User: How can a binder cover a mostly helical surface where exposed methionine, valine and tyrosine side chains lie among serines and positively charged lysines? That is the problem posed by this site on a UPF0033 domain-containing protein from Sulfolobaceae.

The target sequence: MKIVVDLIGLCCSVPQMIVYSKLKKMKDTDLLEIIVEKNSSQDRDVINVIQHFNVYVETEFLDDKVIYRVRKMT

The starting design, a 93-residue minibinder: PSEKELRLRIIENFLRENERYFSEEDLEEIKEAFEQAKEDPSGAANFRKLRRLVKRARRGDFPEEVARKFEAFLEFLREIEEELEEEEEEESN

Co-folded model of the target and the binder:
Amino acid sequence: MKIVVDLIGLCCSVPQMIVYSKLKKMKDTDLLEIIVEKNSSQDRDVINVIQHFNVYVETEFLDDKVIYRVRKMT
Amino acid sequence: PSEKELRLRIIENFLRENERYFSEEDLEEIKEAFEQAKEDPSGAANFRKLRRLVKRARRGDFPEEVARKFEAFLEFLREIEEELEEEEEEESN
């Protein structure tokens, strides 16, 4: 299932908490799309959380956002 | 850092960022519960106590942005608690 997590406008520890929660509940067939502000501390914080999980990540760069498309590794 | 260390770091950051929204009494109790969770990060009871204290400290007059932050934090703690409870049940079976 595709799950979209829009973090635009959120700050500080909140994006990390949300991403952590979504990754913990992620099923093998899920696609998790995480949207962050480009060139922000939010981007760095989200990457740090993702790196603790065994997942495959595809990255799309847009003008003002970055989208991380996350899937569980098989 | 381990996943348990990541959890504790996120909790510590949230508490530091939002200290001003707690009464001095609530903050003291919350920090004590957090110290207990740091000493036993596999113990669900410590995170349950922390979550209950934070939930009790949440006020209805918080600005919307603050209320949303607390909801995200309470959900985060609840998920940790649930995972640890499952681990405890598996060990006792």

Reply: It has to shelter the greasy groups from water while leaving the polar ones with partners. Every structure and every effect on binding described here comes from computation, and none from measurement.

The starting design mainly uses two helices. From helix 1, Leu6 rests against target Tyr20, Val49 and His52, Ile10 and Phe14 meet target Met17, Arg7 hydrogen-bonds to target Tyr20, and Glu17 to target Ser13. From helix 4, Phe73 and Phe76 also reach target Met17. Binder glutamates form salt bridges with target Lys24 and Lys25.

User: What does Pro1→Ser do, at the binder's amino terminus?

Reply: It is predicted to boost binding, and this variant becomes the running best. The proline lies against target His52 and hydrogen-bonds to it through the backbone, whereas the serine has no lasting contact with the target. Further along, binder Asn13 gains a hydrogen bond to target Gln16. Releasing the terminus may let helix 1 settle differently, but the local contacts alone do not explain the gain.

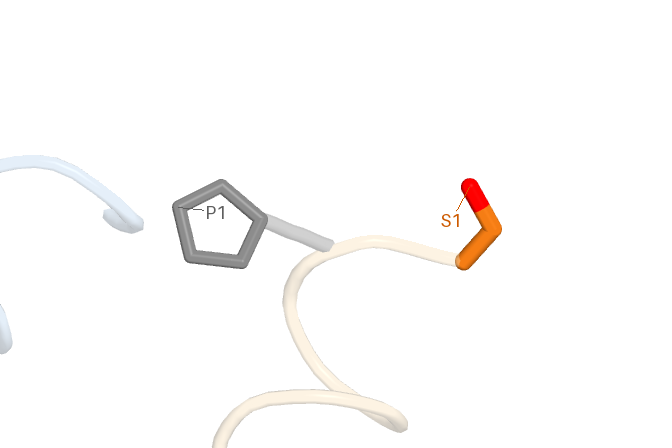
Binder Pro1→Ser, with the old binder overlaid on the new pose, the old side chain gray and the new one orange; target residues, blue in close-ups, are too distant to appear here. These views use one predicted model apiece and draw its polar contacts as dashes; the text counts only contacts that most of the models share.

User: And Leu6→Phe, in helix 1 of the binder?

Reply: Computed binding stays about level, so leucine is kept. The ring still touches target Val49 and His52, but trades Tyr20 for Asn48. The hydrogen bonds from binder Asn13 to target Gln16 and from binder Glu79 to target Ser21 also disappear. This patch seems to accept a larger hydrophobic group without rewarding it.

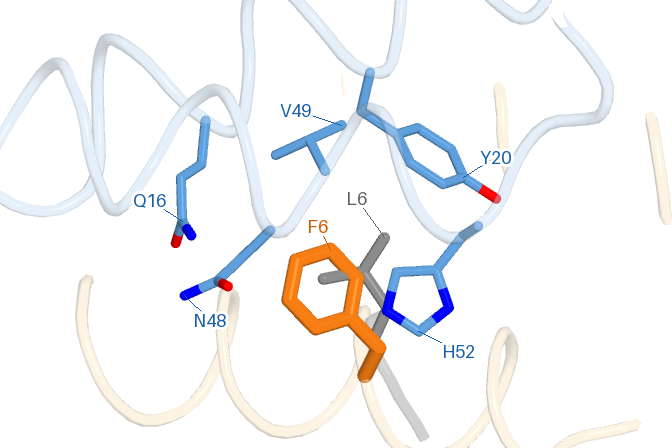
Binder Leu6→Phe among target Gln16, Tyr20, Asn48, Val49 and His52.

User: What about Ser2→Asp, at the start of that helix?

Reply: The prediction hardly moves, and Ser2 stays. Either residue only grazes target His52. Both are common at the beginning of helices, so they may well do the same job here.

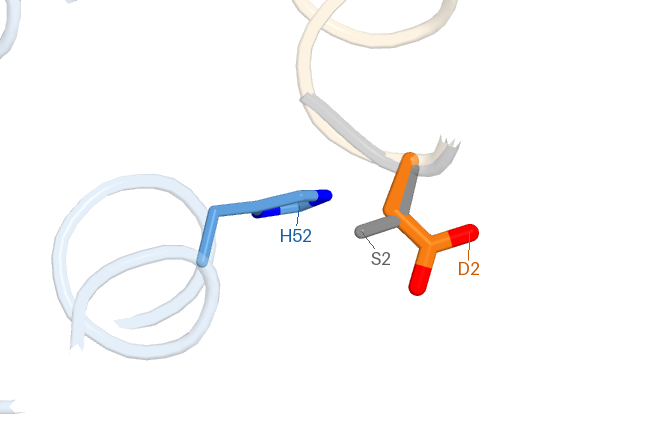
Binder Ser2→Asp beside target His52.

User: How does Lys69→Val fare, in the binder's helix 4?

Reply: It roughly ties with the running best in silico and is not carried forward. Lysine and valine both lean on target Val14. Presumably the hydrocarbon part of the lysine already supplies what valine can offer.

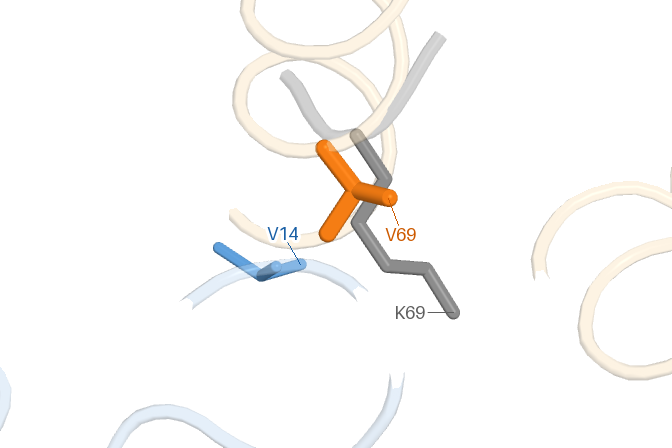
Binder Lys69→Val next to target Val14.

User: What happens with Glu79→Gln, further along helix 4?

Reply: Predicted binding is essentially unchanged, so the glutamate remains. Glu79 makes a hydrogen bond to target Ser21 and a salt bridge to target Lys25. Neutral glutamine loses the bridge, keeps the hydrogen bond, and lies against target Ser21 and Lys24. Either the charge pair is worth little, as is common near solvent, or the new packing makes up for it.

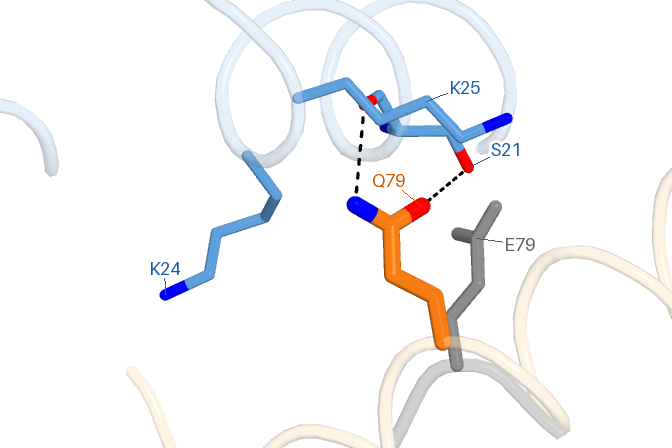
Binder Glu79→Gln with target Ser21, Lys24 and Lys25.

User: And Phe73→Leu, in the same helix?

Reply: This variant comes out ahead in the prediction and becomes the running best. Both side chains contact target Met17, so the partner is unchanged. Elsewhere, binder Glu3 now meets target Phe53 and binder Arg9 hydrogen-bonds to target His52. Binder Arg7 is no longer close to the like charge of target Lys24, although the bond from binder Asn13 to target Gln16 is lost. The smaller leucine may fit the methionine in a way that lets helix 1 seat better too.

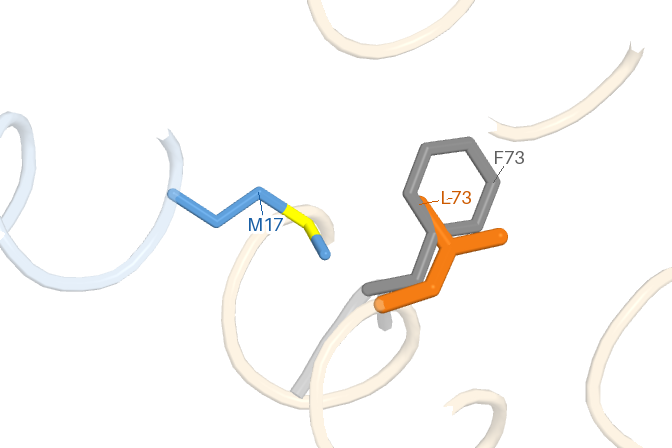
Binder Phe73→Leu against target Met17.

User: What does Lys69→Tyr do to that design?

Reply: Computed binding goes down, and Lys69 is retained. Tyrosine still touches target Val14, but binder Glu3 loses target Phe53 and binder Arg9 loses its bond to target His52. Since valine is tolerated here on the earlier design, the missing charge is an unlikely cause. The bulky, rigid ring more plausibly shifts the binder.

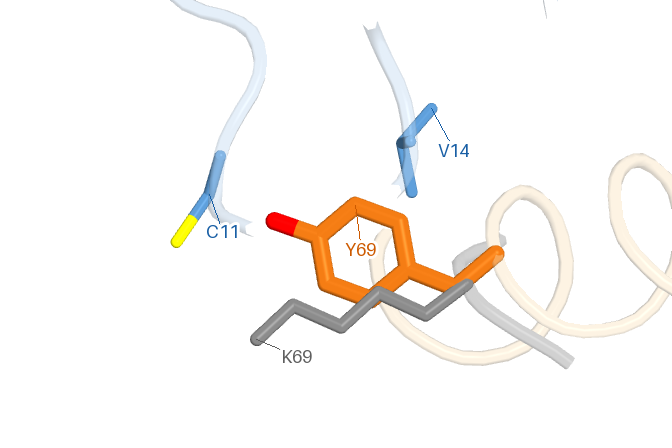
Binder Lys69→Tyr near target Cys11 and Val14.

User: How about Glu17→Asp, in the binder's helix 1?

Reply: The mutation is predicted to impair binding and is dropped. Glutamate lies against target Cys12 and hydrogen-bonds to both the backbone and the side chain of target Ser13. Aspartate makes neither bond and only brushes Cys12. Binder Arg7 also returns to the vicinity of target Lys24, and binder Glu3 leaves target Phe53. Aspartate has the same charge but is one methylene shorter, which suggests that reach matters here.

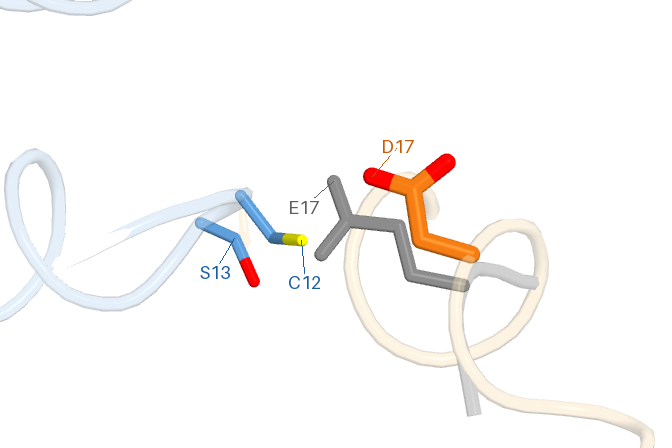
Binder Glu17→Asp facing target Cys12 and Ser13.

User: What comes of Glu3→Pro, early in helix 1?

Reply: It makes no clear difference to modelled binding, so Glu3 stays. Proline gives up the packing and salt bridge with target Lys24, keeps target Phe53, and gains packing and a backbone hydrogen bond with target Tyr20. Binder Ser1 picks up a hydrogen bond to target His52, while binder Arg7 loses its own to Tyr20. A helix's first turn often tolerates proline, and these exchanges appear to cancel.

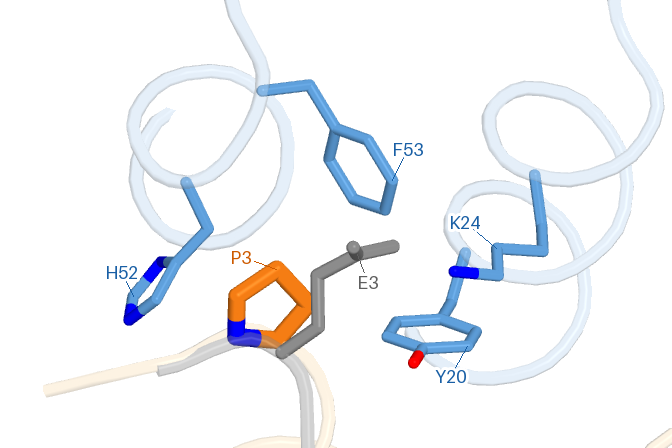
Binder Glu3→Pro with target Tyr20, Lys24, His52 and Phe53.

User: And Leu73→Trp, in the binder's helix 4?

Reply: It underperforms in silico, leaving leucine in place. Tryptophan still contacts target Met17, but binder Ile10 no longer does. With leucine ahead of both phenylalanine and tryptophan, a reasonable inference is that aromatic bulk here disturbs the fit around the methionine.

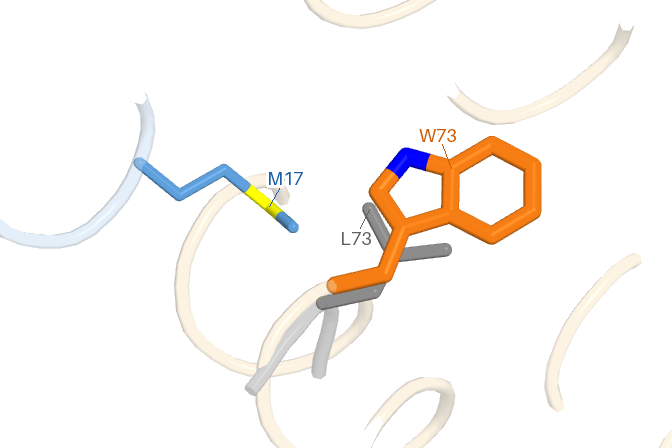
Binder Leu73→Trp beside target Met17.

User: What is the result of Glu3→Tyr in the binder?

Reply: That variant comes out behind in the prediction and is set aside. Tyrosine rests on target Tyr20, giving up the salt bridge with target Lys24 and the contact with target Phe53. Binder Arg7 also loses its bond to Tyr20. Proline sheds the same bridge and bond without a net penalty, so those losses are not the whole explanation. The difference may be that proline keeps Phe53 and brings replacement hydrogen bonds.

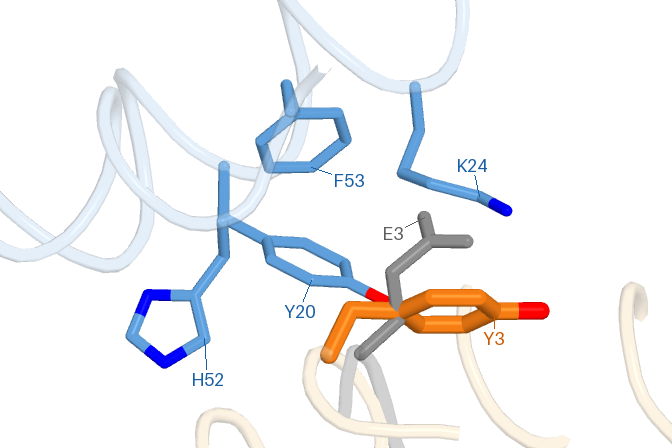
Binder Glu3→Tyr among target Tyr20, Lys24, His52 and Phe53.

User: How does Ala72→Ile do, in the binder's helix 4?

Reply: Computed binding goes up, and Ile72 joins Ser1 and Leu73 in the running best. Alanine touches target Val14, whereas the longer isoleucine reaches target Met17. It probably helps binder Ile10, Phe14, Leu73 and Phe76 shield that methionine from water.

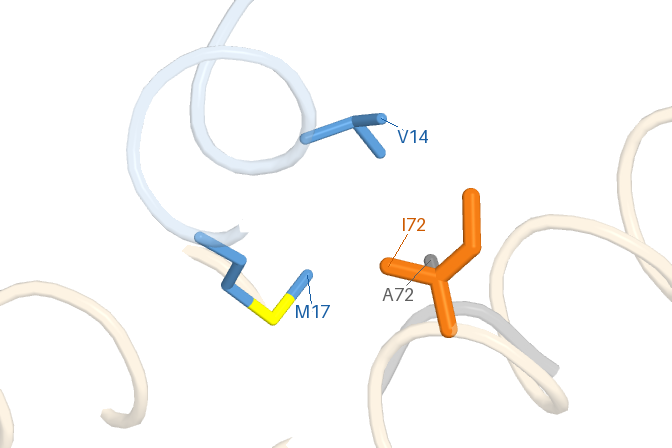
Binder Ala72→Ile with target Val14 and Met17.

User: And Phe76→Trp, one turn further on?

Reply: It is predicted to diminish binding, so Phe76 stays. Both rings contact target Met17 and Tyr20. With tryptophan, binder Glu83 gains packing against target Lys24, but binder Ile10 loses Met17 and binder Arg7 loses its bond to Tyr20. As at position 73, the larger ring seems to come at the expense of contacts from helix 1.

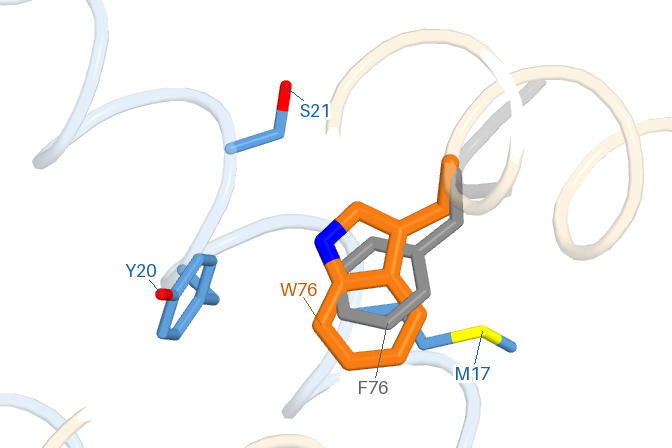
Binder Phe76→Trp near target Met17, Tyr20 and Ser21.

User: What about Glu17→Arg in the binder?

Reply: Predicted binding falls, and the glutamate is kept. Arginine still touches target Cys12 but makes neither hydrogen bond to target Ser13. New contacts from binder Phe14 to Ser13 and from binder Ile72 to target Val14 do not make up the difference. Arginine has length, but its side chain donates hydrogen bonds. Taken with aspartate, this suggests that the position needs an acceptor with enough reach.

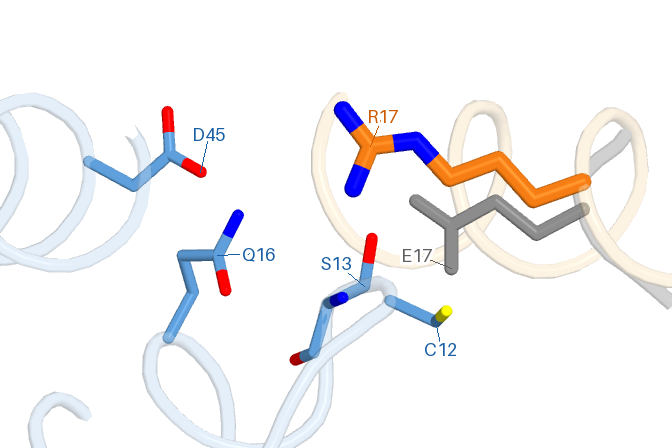
Binder Glu17→Arg with target Cys12, Ser13, Gln16 and Asp45.

User: What does Ile10→His do, in the middle of helix 1?

Reply: It trails the running best in silico and is not adopted. Histidine keeps the contacts with target Gln16 and Met17 and adds target Tyr20. Binder Leu6 meanwhile loses Tyr20, and binder Ile72 gains target Val14. Burying a polar ring means stripping away its water, and with no new hydrogen bond to the target, that cost probably goes unpaid.

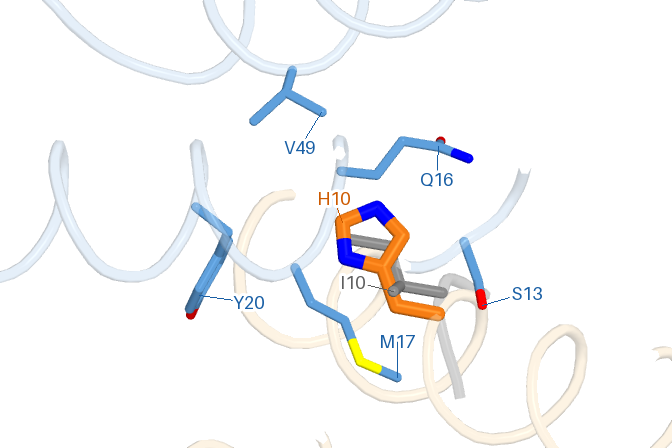
Binder Ile10→His amid target Ser13, Gln16, Met17, Tyr20 and Val49.

User: And Asn18→Leu, also in the binder's helix 1?

Reply: Computed binding drops sharply, so Asn18 stays. Neither residue holds a consistent contact with the target. Elsewhere, binder Ile10 gains target Tyr20, binder Phe14 gains target Ser13 and Val14, and binder Arg7 loses its bond to Tyr20. These shifts do not explain so large a fall. Asparagine might support the binder's own shape, but that is conjecture.

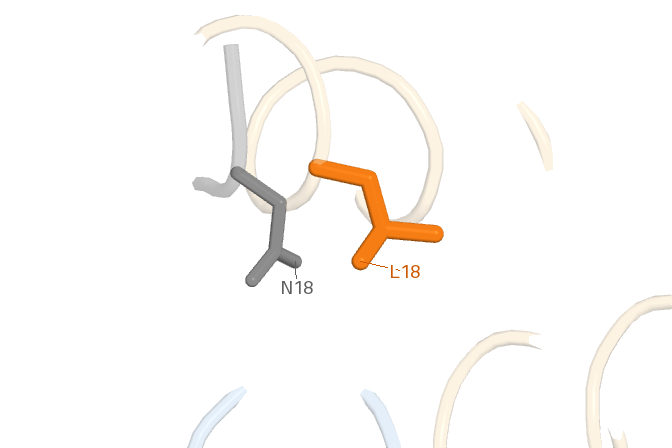
Binder Asn18→Leu, with no target residue near enough to be drawn.

User: Which design is best overall?

Reply: The one carrying Pro1→Ser, Ala72→Ile and Phe73→Leu. It comes out far ahead of the start in the prediction, with a confidently modelled interface, though whether it really binds is unknown.

Its sequence: SSEKELRLRIIENFLRENERYFSEEDLEEIKEAFEQAKEDPSGAANFRKLRRLVKRARRGDFPEEVARKFEILLEFLREIEEELEEEEEEESN

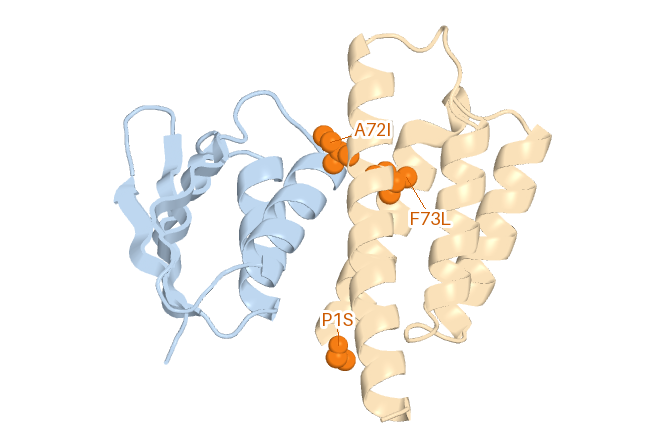
The whole final complex, with the target pale blue, the binder pale orange and the side chains that differ from the start as orange spheres.

User: So what does this target want from a binder?

Reply: The predictions favor a fitted hydrophobic enclosure around target Met17, with branched aliphatic side chains at binder positions 10, 72 and 73, alongside Phe14 and Phe76. Binder Leu6 extends that surface over target Tyr20, Val49 and His52. They also favor glutamate at binder position 17, long enough to accept hydrogen bonds from target Ser13. Binder Glu3, Glu79 and Glu83 pair with target Lys24 and Lys25, although the bridge from position 3 or 79 can be traded for other contacts at little predicted cost.

On the binder, the predictions disfavor tryptophan at 73 or 76, tyrosine at 3 or 69, histidine at 10, and a shorter or positively charged side chain at 17. They strongly favor keeping Asn18 over leucine, even though it has no stable contact with the target.